# Fitting an antibody to a helical face of L-dopachrome isomerase

This site on L-dopachrome isomerase from Gammaproteobacteria poses a problem of mixed chemistry. Its largely helical surface places leucines and other nonpolar residues among glutamines, lysines and glutamates, so a binder must cover greasy patches while accommodating their polar neighbors. Every structure and every gain or loss in binding described here is computed, and none has been checked by experiment.

Target sequence: MPYLKIDTNVSLSYDQKEELMIACSQLLSQLLQKPENYVMISVRAGAHMLFGGTTDPCAYLEFKSLGLPESSTPVFSEAVTKLLAKHTEIDKSRIYTEFSAPERHMWGWNGGTF

Starting antibody Fv: VH: QVQLQQSGPGLVKPSGTLSLTCAVSGASISEFKYASWVRQSPGRGLEWIGGIFYNGVSFYSPSLKSRVTMSVDQPKNQFSLHLTSVTAADTAVYYCARIHLSDFYWGQGTLVTVSS VL: DIQLTQSPSSLSVSVGDRVTITCRASQAIGNQLAWYQQKPGKAPKLLLYAADKLQSGVPSRFSGSGSGTDFTLTISSLQPEDFATYYCQHYGIEWFFGGGTKVEIK

Predicted starting complex, target first:
Amino acid sequence: MPYLKIDTNVSLSYDQKEELMIACSQLLSQLLQKPENYVMISVRAGAHMLFGGTTDPCAYLEFKSLGLPESSTPVFSEAVTKLLAKHTEIDKSRIYTEFSAPERHMWGWNGGTF
Amino acid sequence: QVQLQQSGPGLVKPSGTLSLTCAVSGASISEFKYASWVRQSPGRGLEWIGGIFYNGVSFYSPSLKSRVTMSVDQPKNQFSLHLTSVTAADTAVYYCARIHLSDFYWGQGTLVTVSS
Amino acid sequence: DIQLTQSPSSLSVSVGDRVTITCRASQAIGNQLAWYQQKPGKAPKLLLYAADKLQSGVPSRFSGSGSGTDFTLTISSLQPEDFATYYCQHYGIEWFFGGGTKVEIK
């Protein structure tokens, strides 16, 4: 039930997007201790974005999971930021990550809810 | 069957560098994704040193961060630990370990003594 | 930084006793907590993971409970081979260990 959405104004090739998504999926599985088959990653590269009044490289991440451990979000933030910086050239100060833990009944899967 | 086999010297001189290697058999390092080093001493118990992803992204204990590096050698299927400027306080049994879901793998342990 | 506090630090007990060991986290850690048994000269042996899941090959007299900050290891009827030191662990990306609980013969 983990989900990571990546919005960035950086342009990425098909292969770069695939490599980034695979690395993110493996990272989330480890961070959350959840099977990778529950992990969804989406990447929106080349978006039209302004941050701090400039179009310099930036990214906005949405990190969602049922039962997300709030005490671990500093470690999760460091991990996803390091991974994204490795795969792009975005300065870590221009990366935002939003964490959320939806209520079980607000998360649908397989035509039902949790 | 996945196994972690440790190697490295058991005796290190003060101010030297402690270097240990953990070899993975029964799986590739890319299947492991993340592995850690832990040490145990009589005075401080079990202490996490740091961990590393197969792609080189690493995390270190704040108390050791200035002296620790870790690396991955994917062709050799190995993780390595380097701890610099060692003192007697670094004498411990060192373990490599991998924890994911129900998979808890520990190396056999290596006693490293820091002594002149 | 997460701290795990085990209590008690030691126990003096007899074979057949019910043993309860607690582990308290300074921050909520969900269910990402493991329990280990360690005997002198040996590596830690996993007993439970995910707070309450019994590792394969571990006797059913061992059980775990808790979530969030308060966790408990229970041995329903202590056996002679259960005299050991027990540790709790949080195993996110950064790992934290409790100080241990020594269970010794009365």

Antibody residues carry H: for the heavy chain or L: for the light, numbered sequentially along each chain. Unprefixed residues belong to the target. Each candidate is built from the incumbent, the best design so far, and compared with it.

## Candidate 1

In CDR-L1, L:Q32 hydrogen-bonds to the L32 backbone and rests on Q33. In CDR-L3, L:E94 lies against V75, near E78. What follows from Q to N at position L:32 and E to L at position L:94?

Prediction: The candidate is predicted to bind better and becomes the incumbent. L:N32 keeps Q33 but gives up the hydrogen bond, L:L94 stays on V75, and the L:G92 backbone gains a bond to Q30. Removing a negative charge near E78 plausibly helps, though neither mutation is tested alone.

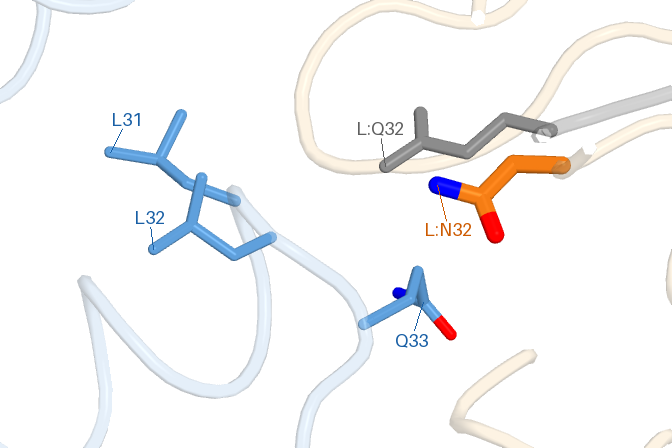
Q to N at position L:32 beside L31, L32 and Q33, with the old side chain gray, the new one orange and target residues blue. In every panel, a dashed line is a polar contact in that particular model; the text counts only contacts that most of the models share.

## Candidate 2

H:F53 in CDR-H2 lies across Q26, L27 and Q30. What does F to T at position H:53 do?

Prediction: This is a far poorer predicted binder, with no reliable placement on the target. Threonine is probably too small to cover the surface that the ring does.

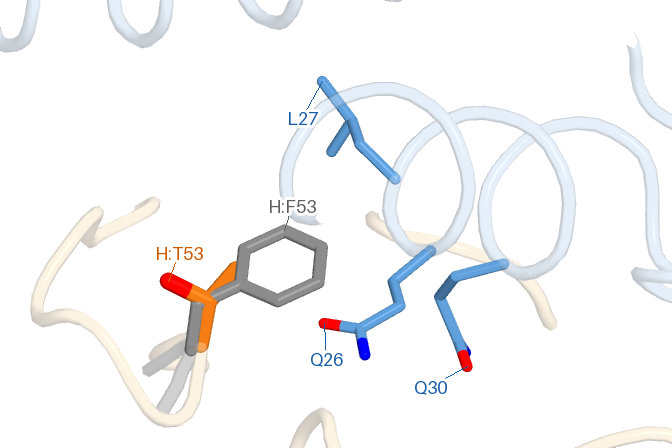
F to T at position H:53, with Q26, L27 and Q30.

## Candidate 3

In CDR-H2, H:V57 touches K82, L83 and K86, while H:F59 covers A79 and K82. How do V to F at position H:57 and F to S at position H:59 fare?

Prediction: The pair is predicted to be very harmful, and the binding geometry becomes uncertain. Serine may leave A79 exposed, or the new ring may crowd the helix.

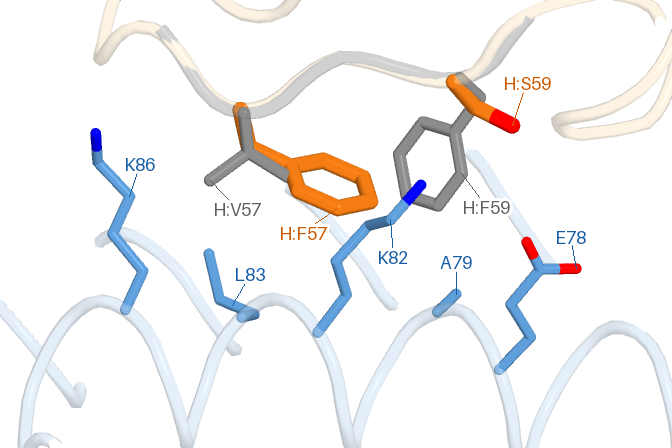
V to F at position H:57 and F to S at position H:59, overlaid on the earlier pose, with E78, A79, K82, L83 and K86.

## Candidate 4

H:Y34 in CDR-H1 leans on Q30, and H:F53 spans Q26, L27 and Q30. What about Y to H at position H:34 with F to R at position H:53?

Prediction: The candidate is predicted to bind much worse and finds no dependable pose. A charge beside nonpolar L27 is a likely problem, but the histidine may contribute too.

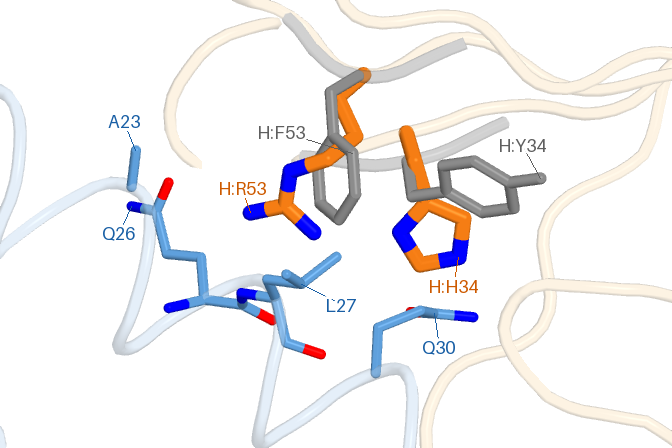
F to R at position H:53 and Y to H at position H:34, overlaid on the earlier pose, with A23, Q26, L27 and Q30.

## Candidate 5

H:N55 in CDR-H2 hydrogen-bonds to H87 and, through its backbone, to K86. L:I93 in CDR-L3 contacts L27, Q30 and L31. What comes of N to W at position H:55 and I to L at position L:93?

Prediction: A better predicted binder results, and both mutations carry forward. H:W55 covers A23 and L83 and trades the H87 bond for one to Q26, while L:L93 holds only L31. Tryptophan, a broad ring with a hydrogen-bond donor, seems suited to this mixed patch, although its effect is not isolated.

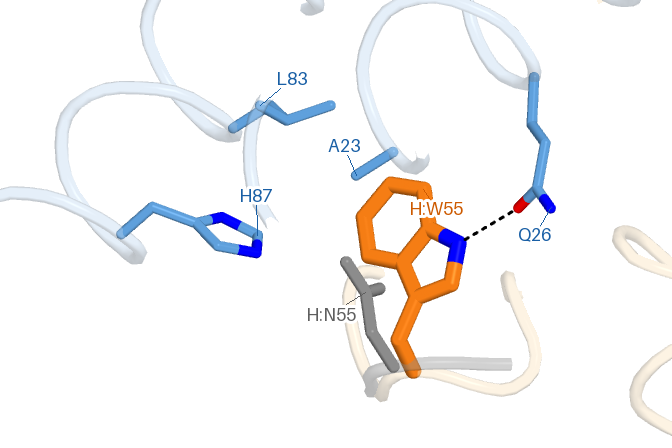
N to W at position H:55, with A23, Q26, L83 and H87.

## Candidate 6

H:Y34 sits against Q30, and L:L93 against L31. What is the effect of Y to I at position H:34 and L to M at position L:93?

Prediction: Together they are predicted to be strongly harmful, leaving the pose unresolved. Both new residues are nonpolar, so shape may matter here, but there are no trustworthy contacts to show which is responsible.

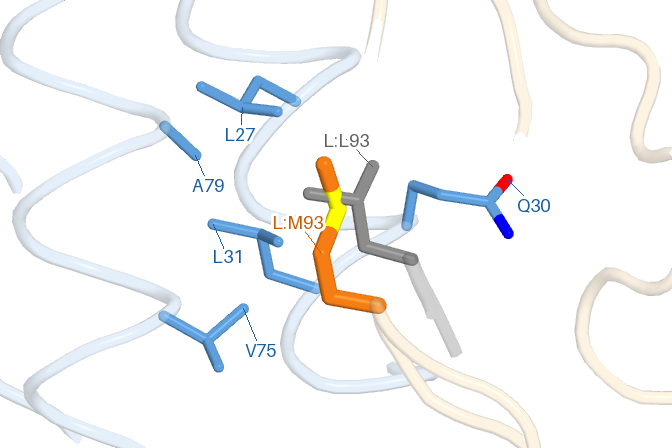
L to M at position L:93, with L27, Q30, L31, V75 and A79.

## Candidate 7

H:F59 rests on A79 and K82. How does F to Q at position H:59 compare?

Prediction: It is predicted to bind far worse. Glutamine only grazes E78, A79 and K82, and H:W55 loses its bond to Q26. This lone mutation suggests that alanine and the lysine's carbon chain need a broad nonpolar partner, which would also fit the serine result in candidate 3.

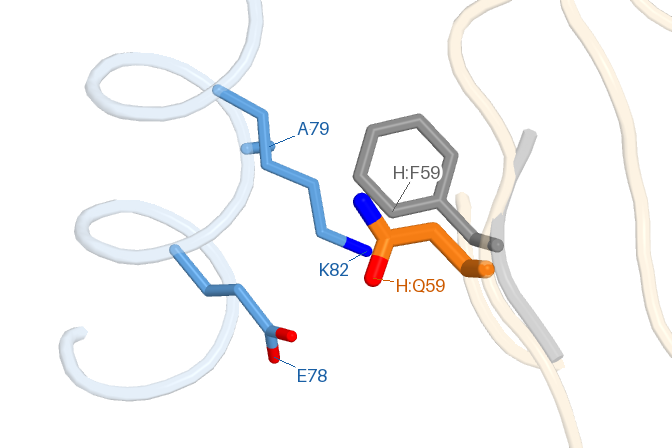
F to Q at position H:59, with E78, A79 and K82.

## Candidate 8

H:Y34 touches Q30. H:L101 in CDR-H3 nestles against Q33, K34 and P35, its backbone bonded to Q33. What happens with Y to S at position H:34 and L to R at position H:101?

Prediction: This is a much poorer predicted binder, with no settled arrangement. Serine removes the ring beside Q30 and arginine brings positive charge toward K34; either could be costly.

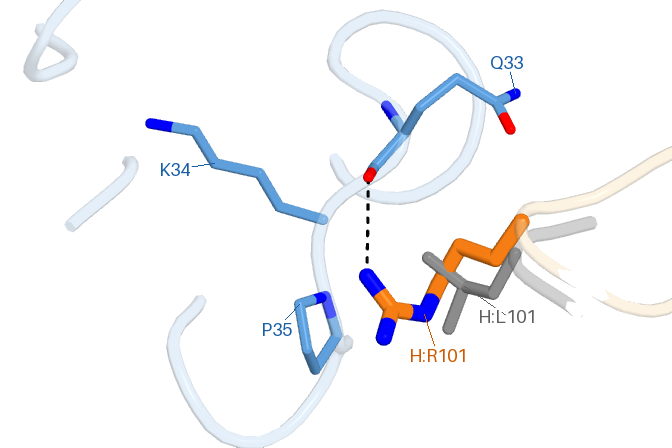
L to R at position H:101, with Q33, K34 and P35.

## Candidate 9

H:V57 now contacts K82 and K86, and L:N32 contacts Q33. What do V to I at position H:57 and N to E at position L:32 bring?

Prediction: The candidate is predicted to bind worse. H:I57 also reaches L83 and L:E32 keeps Q33, but the H:W55 backbone loses its bond to K86. These contacts offer no clear explanation, though an unpaired charge on the glutamate could be unfavorable.

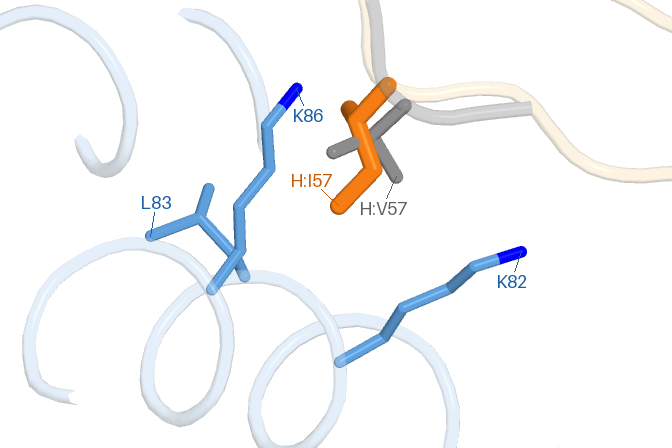
V to I at position H:57, with K82, L83 and K86.

## Candidate 10

Neither L:G30 in CDR-L1 nor L:W95 in CDR-L3 touches the target consistently. What results from G to D at position L:30 and W to L at position L:95?

Prediction: The pair is predicted to be helpful and joins the incumbent. L:D30 brushes P69, while L:L95 stays clear of the target. H:H100 gains a bond to the S29 backbone, and H:W55 loses its bond to K86. Direct contacts explain little, so the effect may come through loop shape.

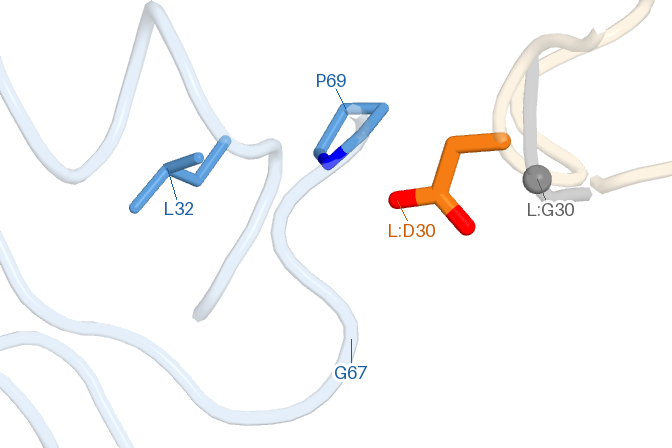
G to D at position L:30, with L32, G67 and P69.

## Candidate 11

H:Y54 in CDR-H2 skims Q26, while H:L101 engages Q33, K34 and P35. How does the design respond to Y to R at position H:54 and L to R at position H:101?

Prediction: It is predicted to bind much worse, and its placement is unreliable. The arginine shared with candidate 8 points to H:101, perhaps through repulsion from K34, but it never appears alone.

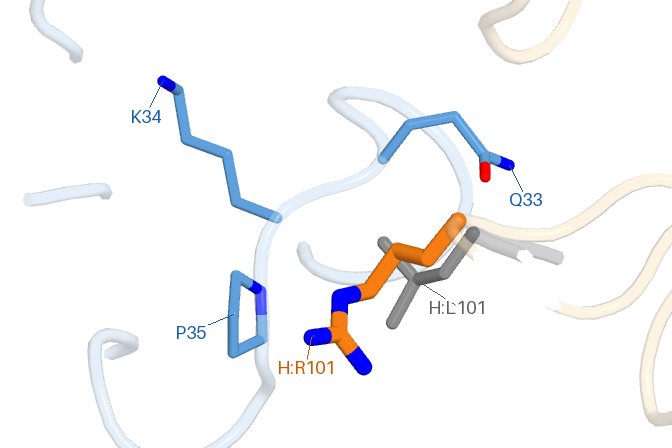
L to R at position H:101, shown against Q33, K34 and P35.

## Candidate 12

H:V57 lies against K82 and K86. What does V to L at position H:57 do?

Prediction: This single mutation gives a better predicted binder and is kept. Leucine adds L83, while H:F53 slips off Q30. Isoleucine also reaches L83 in candidate 9, so either leucine's shape fits better or the accompanying glutamate masks a benefit there.

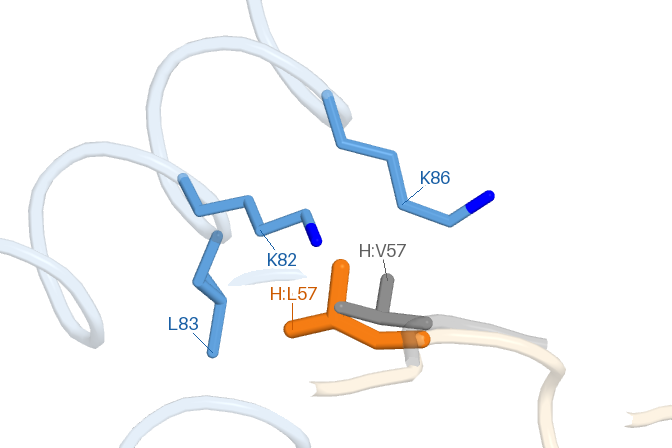
V to L at position H:57, with K82, L83 and K86.

## Candidate 13

The backbone of H:I99 in CDR-H3 bonds to Q30, and L:Y91 in CDR-L3 presses on Q33. What follows from I to Y at position H:99 and Y to S at position L:91?

Prediction: The mutations are predicted to be harmful. H:Y99 preserves the backbone bond, but L:S91 scarcely reaches Q33. That lost packing may outweigh new contacts from H:F53 to Q30 and from H:H100 to the K34 backbone.

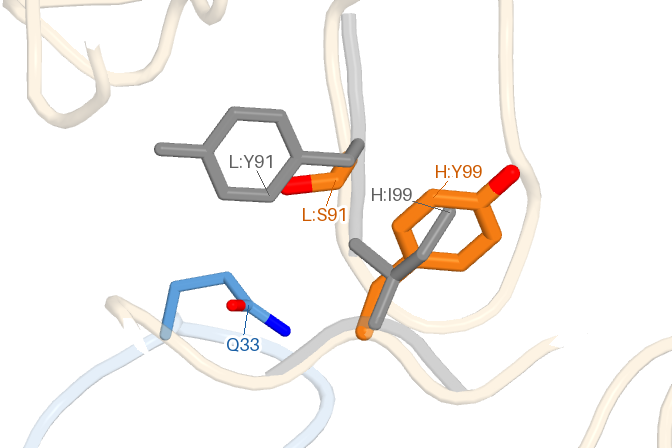
I to Y at position H:99 and Y to S at position L:91, with Q33.

## Candidate 14

L:N32 touches Q33, and L:L93 meets L27 and L31. What about N to L at position L:32 with L to Y at position L:93?

Prediction: The candidate is predicted to bind far worse. L:Y93 contacts L31, S72, V75 and F76 and bonds to Q33 and the L31 backbone. However, L:L32 disengages, H:F59 leaves K82, and backbone bonds from L:A28 to S71 and L:G92 to Q30 disappear. The bulky tyrosine may make its contacts by displacing the rest of the interface.

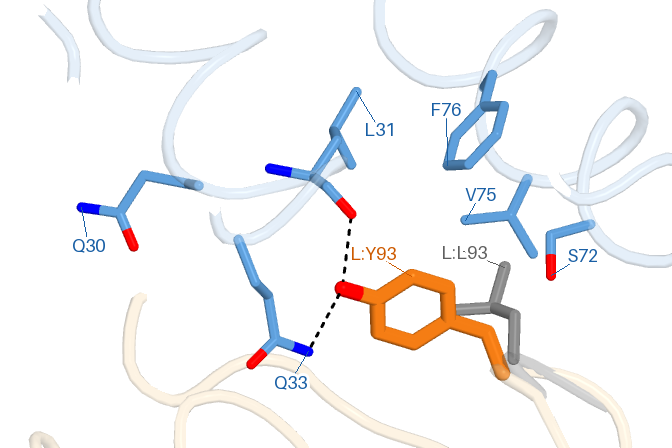
L to Y at position L:93, with the old binder overlaid on the new pose, beside Q30, L31, Q33, S72, V75 and F76.

## Candidate 15

H:S58 in CDR-H2 bonds to K82 through its backbone, and L:Q55 in CDR-L2 makes no lasting target contact. How do S to D at position H:58 and Q to K at position L:55 fare?

Prediction: The candidate is predicted to bind better and replaces the incumbent. H:D58 keeps the backbone bond and adds a salt bridge to K82, while L:K55 stays off the target. H:F53 regains Q30, and L:D30 settles on P69. The charge pair is the likeliest cause, though it is not tested separately.

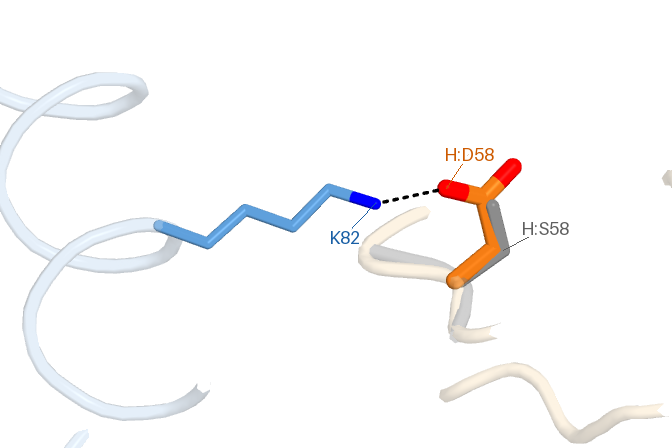
S to D at position H:58, with K82.

## Candidate 16

H:F53 covers Q26, L27 and Q30, and L:Y91 rests on Q33. What comes of F to Y at position H:53 and Y to R at position L:91?

Prediction: This is a far poorer predicted binder. L:R91 still touches Q33, but H:Y53 loses Q30. Bonds from H:R98 and H:I99 to Q30 and from H:L101 to Q33 vanish, although H:H100 gains one to Q30 and H:K33 pairs with E36. Either the added hydroxyl or the arginine may disturb the grip of CDR-H3.

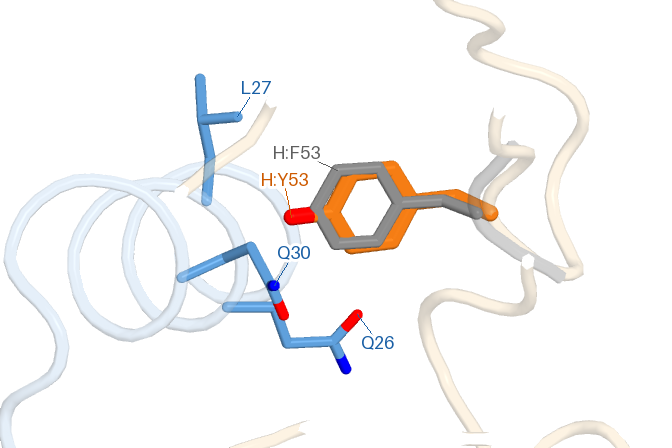
F to Y at position H:53, with Q26, L27 and Q30.

## The final design

Candidate 15 is the best overall and is predicted to bind far better than the start, with a confidently modelled interface. It carries the mutations of candidates 1, 5, 10, 12 and 15.

Final sequence: VH: QVQLQQSGPGLVKPSGTLSLTCAVSGASISEFKYASWVRQSPGRGLEWIGGIFYWGLDFYSPSLKSRVTMSVDQPKNQFSLHLTSVTAADTAVYYCARIHLSDFYWGQGTLVTVSS VL: DIQLTQSPSSLSVSVGDRVTITCRASQAIDNNLAWYQQKPGKAPKLLLYAADKLKSGVPSRFSGSGSGTDFTLTISSLQPEDFATYYCQHYGLLLFFGGGTKVEIK

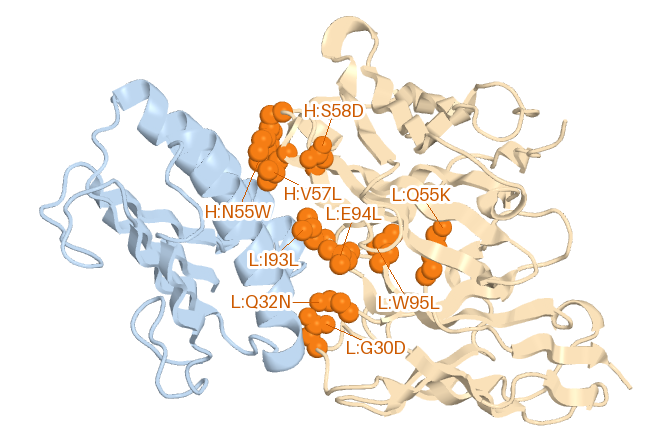
The final complex, with the target pale blue, the binder pale orange and side chains that differ from the start as orange spheres.

## What this target wants

The predictions favor a hydrogen-bond network around S29, Q30 and Q33, supplied by H:R98, H:H100 and the backbones of H:I99, H:L101 and L:G92, with nonpolar packing around it. The clearest evidence is for phenylalanine at H:53 over L27, phenylalanine at H:59 over A79, and leucine at H:57 against K82 and L83.

Paired mutations give less certain support to tryptophan at H:55, aspartate at H:58 facing K82, and leucines at L:93 and L:94 against L31 and V75. They also favor asparagine at L:32, and keeping H:Y34, H:L101 and L:Y91 against Q30 and the Q33 loop.

The predictions argue against small or polar replacements for the interface rings, positive charge beside K34, negative charge at L:94 near E78, and bulk at L:93 that gains local contacts at the expense of those elsewhere.